# Fitting a minibinder to aspartate 1-decarboxylase

The surface we are looking at belongs to aspartate 1-decarboxylase. It is built mostly from β-strands, with adjoining loops and a little helix, and it mixes aromatic side chains with charges of both signs. Our binder is a helical protein of 91 residues.

Here is the target: MQRIMLRAKLHRVTVTQADLNYEGSCGIDQDLLDAADMKEFEKIELYNVNNGERFSTYIIKGERGSGEISLNGAAARRAHLGDQLIICTYAPMSDEEIAAYKPKVILVNEKNGIKEIKKF

And here is the starting binder: HHEDEEFDPERIEELREPFELMREEIRLFLEAAGISEEEPDIAELLRLLEKFINGEAKNEEDLKRFKRALHRFFDEYSEAMFEFQEQQLNQ

Co-folded model of the target and the binder:
């Protein structure tokens, strides 16, 4: 039996760009992707803390060290520059995987630089 | 924005497992939502996912088509996909 478990979370990252006319859905600084072990094209769930919007999209790689959190296409309608997002990934896991697993939560500063990596 | 990276078959092979997971999640979503896999945009996305999973995607044009199909899918279903994920979490 597999359960869908939180695998990683970017906690309260700040939107740096929203572009209705650009391809892709969510650009994320590669430093954040590495810290959370997230991959380009991975499905993510996004929660906008400021306006309550909730949506799914996929990752595209952002420039390393830039602090990029960009929303593109229809996703750009769900946030404004400066909004904070909680970005999560989930994965199906067996009981054996769950027993060995600790989700990663990435805490950031106001420029989306990594402040702390928490494991639970 | 920088120029696109050159298509790299080894890098595409590393994406096989993520694409298998994406295919499974999309199919589970479609079944739960009562959405037909025969819808043109969905059929194209699933066809392209199969190409990548089976190692049959060999060029930059396949990747560009895949990105567009993926973009169209999430552009249409982003909220519904989120609601589906929440139901599976029982929250």
């Amino acid at each position: 039996m597999q359960r869908i478990m939180l695998r990683a979370k970017l906690h309260r990252v700040t939107v740096t760009q929203a572009d209705l006319n650009y391809e892709g859905s969510c650009g994320i600084d590669q430093d954040l992707l590495d810290a959370a072990d997230m991959k380009e094209f991975e499905k993510i769930e996004l929660y906008n803390v400021n306006n309550g919007e909730r949506f799914s999209t996929y990752i595209i790689k952002g420039e390393r060290g830039s602090g990029e959190i960009s929303l593109n296409g229809a996703a750009a309608r769900r946030a404004h520059l400066g909004d904070q997002l909680i970005i999560c990934t989930y994965a199906p896991m067996s009981d054996e995987e769950i027993a060995a697993y600790k989700p990663k939560v990435i805490l950031v500063n106001e420029k989306n630089g990594i402040k702390e990596i928490k494991k639970f | 924005h920088h120029e696109d990276e050159e298509f790299d078959p080894e890098r595409i092979e590393e994406l096989r497992e993520p694409f298998e997971l994406m295919r499974e999640e999309i199919r589970l979503f479609l079944e739960a939502a009562g959405i037909s896999e025969e819808e043109p945009d969905i059929a194209e996305l699933l066809r392209l996912l199969e190409k990548f999973i089976n190692g049959e995607a060999k060029n930059e044009e396949d990747l560009k088509r895949f990105k567009r199909a993926l973009h169209r899918f999430f552009d249409e279903y982003s909220e519904a996909m989120f609601e589906f994920q929440e139901q599976q979490l029982n929250q």

Every structure and every change in binding here is a prediction, with no measurement behind it. We make each mutant from the best design so far, which I call the template, and compare the two.

## F74S+E86Q

The F74S+E86Q mutant shows reduced predicted binding. Both mutations sit in the binder's third helix, where they remove an aromatic ring and a negative charge. Neither this mutant nor the starting binder can be placed reliably on the target, so we have no contacts to blame.

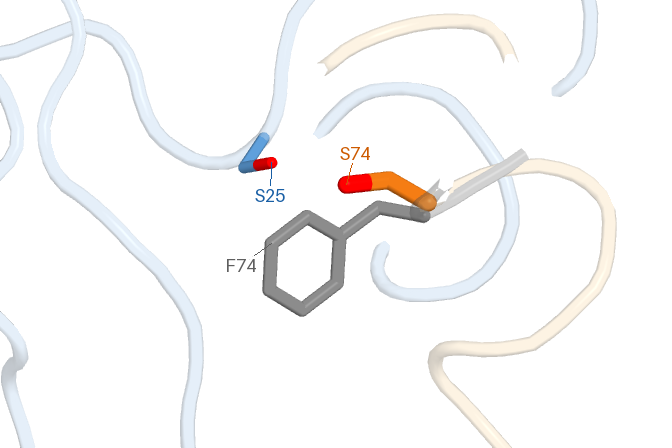
F74S near target S25, with the old binder laid onto the new pose, the old side chain gray, the new one orange and the target blue. Each close-up shows one of several predicted models, with close polar atoms joined by dashes; the description keeps to bonds found in a majority of the models.

## F82H+Q88F

There is reason to expect that F82H+Q88F makes binding weaker. Helix 3 gives up one phenylalanine and acquires another nearer its end. The binding mode remains uncertain, and we cannot separate the two effects.

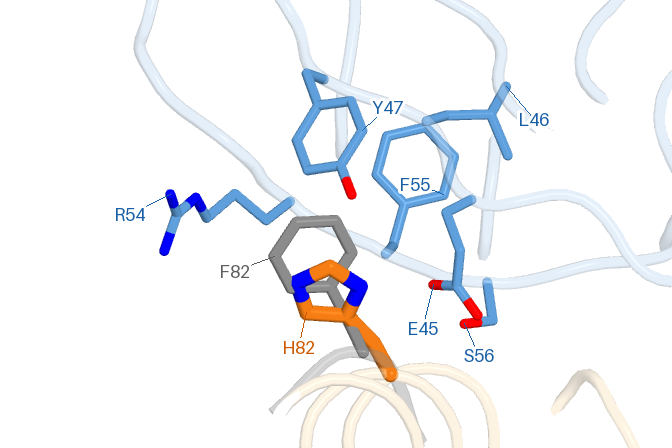
F82H with target E45, L46, Y47, R54, F55 and S56.

## E79D+F84H

E79D+F84H may, by prediction, render the binder less potent than the template. Still in helix 3, an acid gets shorter and a ring gets more polar. Without a dependable complex, the cause stays open.

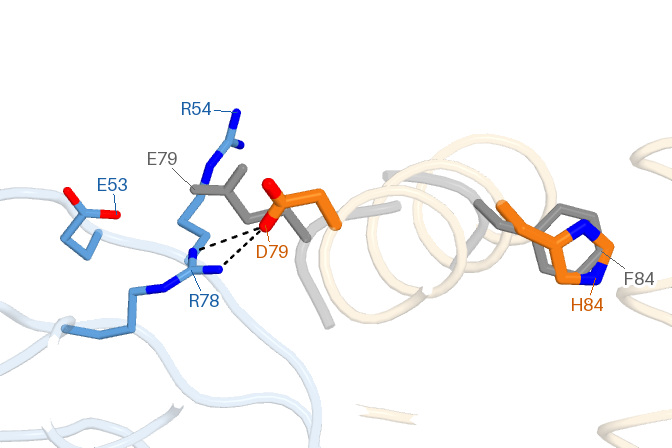
E79D+F84H with target E53, R54 and R78.

## L89A

Carrying L89A, the binder is predicted to bind much like the template. Trimming this leucine at the end of helix 3 leaves the docking unresolved, so we learn little about its role at an interface.

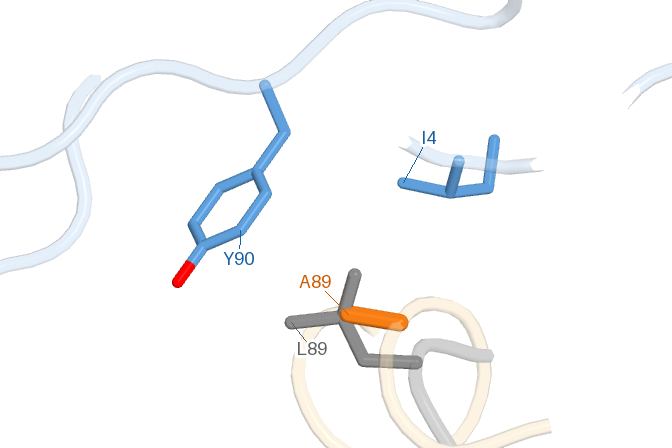
L89A with target I4 and Y90.

## S78E

As a result of S78E, computed affinity is lost. A small hydroxyl side chain in helix 3 becomes a longer, charged one. Either bulk or charge could be responsible, but we have no trustworthy geometry to check.

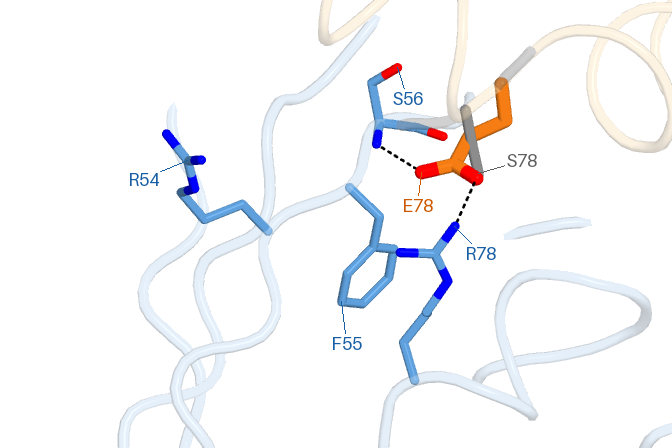
S78E with target R54, F55, S56 and R78.

## R68V

The R68V mutant shows essentially unchanged predicted binding. Swapping a long, positive side chain in helix 3 for a short hydrophobic one still gives no settled pose. The starting binder remains our template.

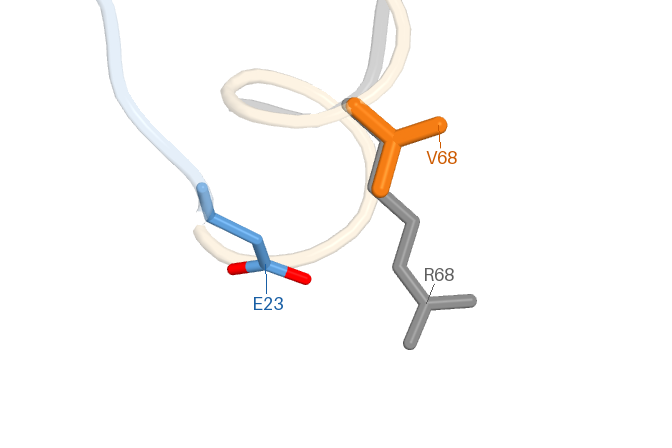
R68V with target E23.

## H71D

We can expect H71D to make binding stronger, and it gives us a new template. The binder now has a well-defined place on the target. From helix 3, D71 rests against target E23, G24 and Y58, and hydrogen-bonds to Y58.

Notice that this puts an acid near another acid, E23, so charge alone would argue against the mutation. My inference is that the fit of a short hydrogen-bond acceptor outweighs the repulsion.

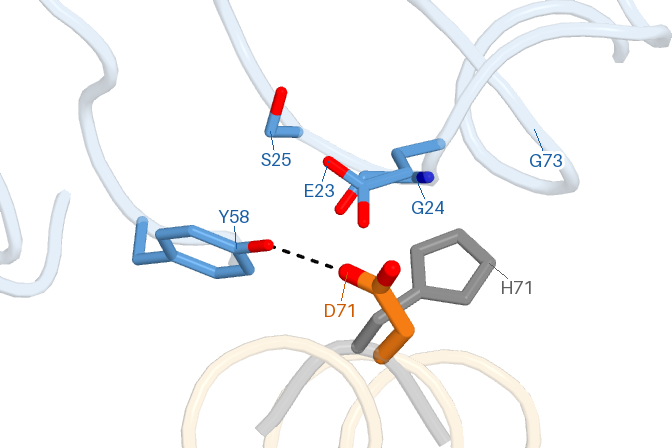
H71D with target E23, G24, S25, Y58 and G73.

## F82Q

F82Q is predicted to render the binder less potent than the template. The binder's F82 lies against target E45, Y47, R54 and F55, and makes a hydrogen bond involving backbone with target S56. With glutamine, the pose becomes uncertain again. Perhaps this flexible amide fits the strand surface poorly, although that need not hold for every polar side chain.

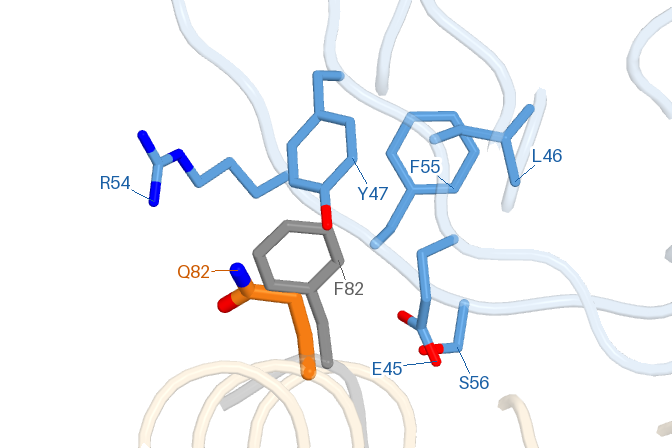
F82Q with target E45, L46, Y47, R54, F55 and S56.

## D71Y+S78T

Carrying D71Y+S78T, the binder is modelled to bind worse than the template. Beforehand, D71 hydrogen-bonds to target Y58, while binder S78 bonds to target R78 and, backbone to backbone, to target S56. Afterward, there is no reliable placement. Tyrosine may be too large for the aspartate's niche, or threonine's extra methyl may crowd a close backbone approach. This pair cannot tell us which.

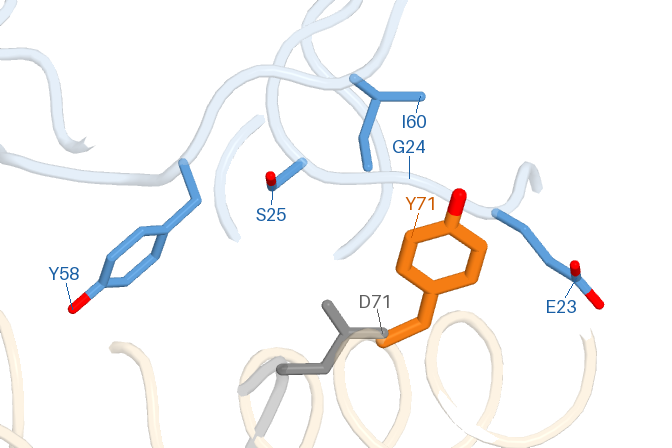
D71Y with target E23, G24, S25, Y58 and I60.

## F19H

As a result of F19H, predicted affinity is neither gained nor lost, and we keep the template. We are now in helix 1, where F19 leans on target F41, a ring that histidine only grazes. Elsewhere, binder M22 gains contact with target K43, and binder S78 loses its hydrogen bond to target R78. These changes may cancel, or each may matter little.

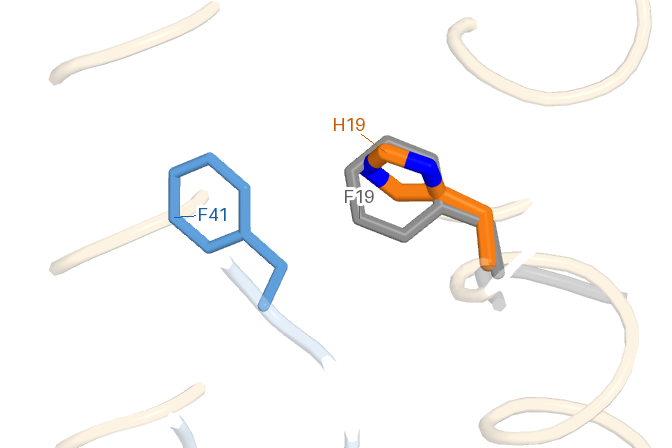
F19H with target F41.

## F82H

The F82H mutant shows about the same predicted binding, so it is not carried forward. Histidine keeps the packing against target Y47, R54 and F55, along with the backbone hydrogen bond to S56. Its contact with target E45 becomes a hydrogen bond, and binder D75 gains one to the backbone of target A74. A polar ring seems a fair trade here.

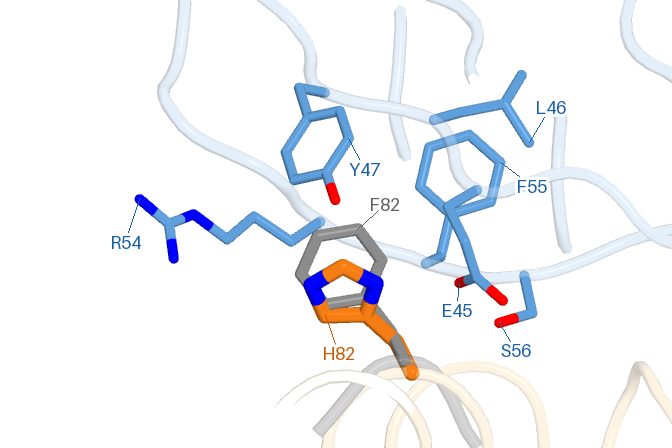
F82H with target E45, L46, Y47, R54, F55 and S56.

## Q85T

There is reason to expect that Q85T strengthens binding, and it joins the template. Toward the end of helix 3, glutamine already hydrogen-bonds to target K43 and touches E45 and Y90. Threonine keeps all of that and adds a hydrogen bond to E45. A hydroxyl can both accept and donate, which plausibly suits a spot between a lysine and a glutamate, and the shorter side chain has less freedom to lose.

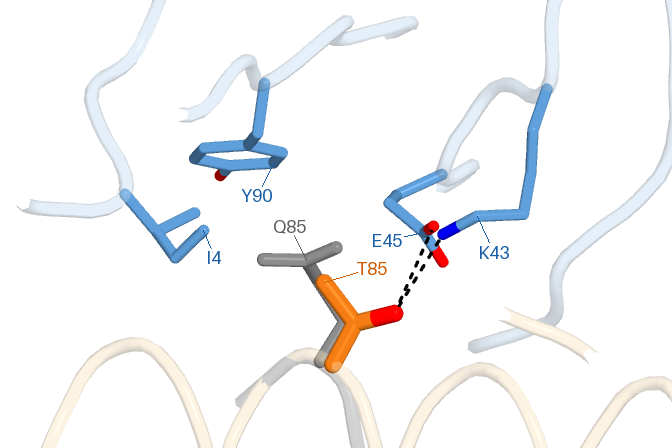
Q85T with target I4, K43, E45 and Y90.

## R11Y

R11Y is predicted to render the binder far more potent, and we carry it forward. In helix 1, arginine forms a salt bridge with target E40, but it also sits near the positive target K61. Tyrosine hydrogen-bonds to E40 and lies against both residues. The likely benefit is that a neutral ring keeps a polar link while replacing repulsion with packing.

Other contacts may contribute too. Binder P18 and M22 now reach target E42 and K43, respectively, and binder D75 forms a salt bridge with target R77.

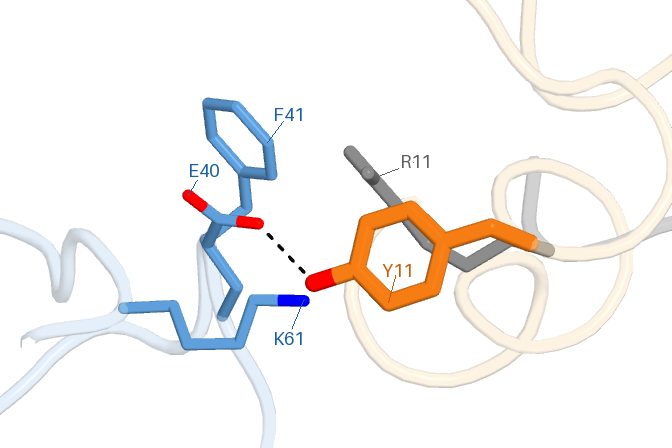
R11Y with target E40, F41 and K61.

## M81Q

Carrying M81Q, the binder is predicted to bind far worse than the template. The helix 3 methionine nestles against target K43, whereas glutamine hydrogen-bonds to it. Over in helix 1, M22 shifts from target K43 to F41, E25 loses K43, and P18 loses target E42.

Remember that lysine has a long hydrocarbon stem beneath its charge. Covering that stem may help seat both helices, and a hydrogen bond appears to be a poor substitute.

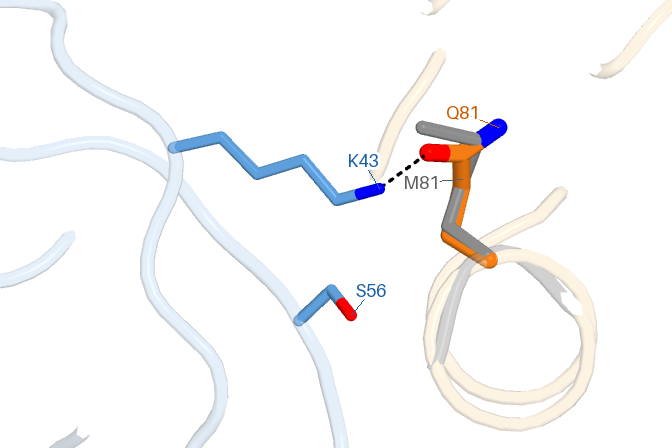
M81Q with target K43 and S56.

## F82S

With F82S, computed affinity is neither gained nor lost, and F82 stays. Serine gives up target R54, keeps F55 and the backbone bond to S56, and hydrogen-bonds to E45. Binder D75 also loses its salt bridge with target R77.

So the ring looks dispensable. Both tolerated replacements, histidine and serine, bond to E45, which may compensate for reduced packing. The contacts do not explain why glutamine cannot do likewise.

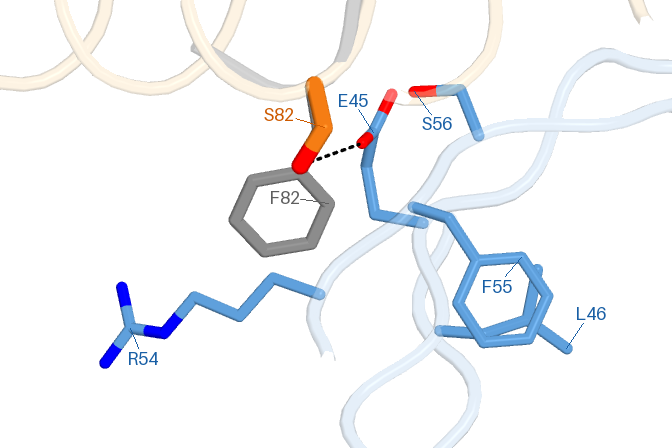
F82S with target E45, L46, R54, F55 and S56.

## P18V+L70M

The P18V+L70M mutant shows improved predicted binding and becomes the template. In helix 1, valine keeps proline's contacts with target K39 and E42 and adds F41. In helix 3, methionine keeps leucine's contact with target Y58 but lets go of F41. Binder E86 also gains a hydrogen bond to target Y47. Repacking around F41 may help, as may removing a proline from a helix, but we cannot credit either mutation alone.

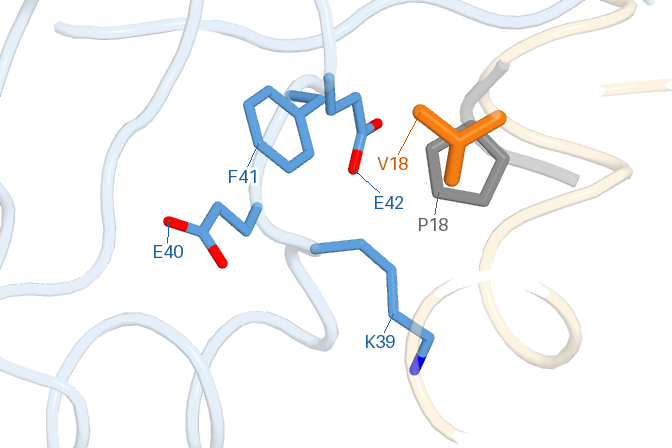
P18V with target K39, E40, F41 and E42.

## R11Y+P18V+L70M+H71D+Q85T

These mutations together give our best design, which has a confidently modelled interface and is predicted to bind far better than the start.

Here is its sequence: HHEDEEFDPEYIEELREVFELMREEIRLFLEAAGISEEEPDIAELLRLLEKFINGEAKNEEDLKRFKRAMDRFFDEYSEAMFEFTEQQLNQ

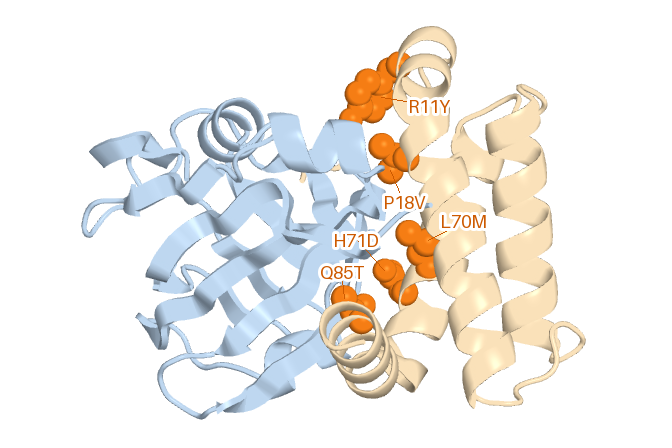
The whole final complex, with the target pale blue, the binder pale orange and the side chains that differ from the start as orange spheres.

So what does this target want? The predictions favor helix 3 lying along its strands, with helix 1 covering the region around target E40 and F41. The clearest preferences are a short acceptor, aspartate, at binder position 71 beside target Y58; a neutral, hydrogen-bonding ring at 11 beside target E40 and K61; a compact hydroxyl at 85 between target K43 and E45; and nonpolar methionine at 81 against K43.

They also favor binder V18 and M70 as a pair and, more tentatively, keeping serine at binder position 78. Position 82 accepts phenylalanine, histidine or serine. What they advise against is glutamine at 81 or 82, arginine beside target K61, and choosing any side chain for one attractive bond without considering its other neighbors.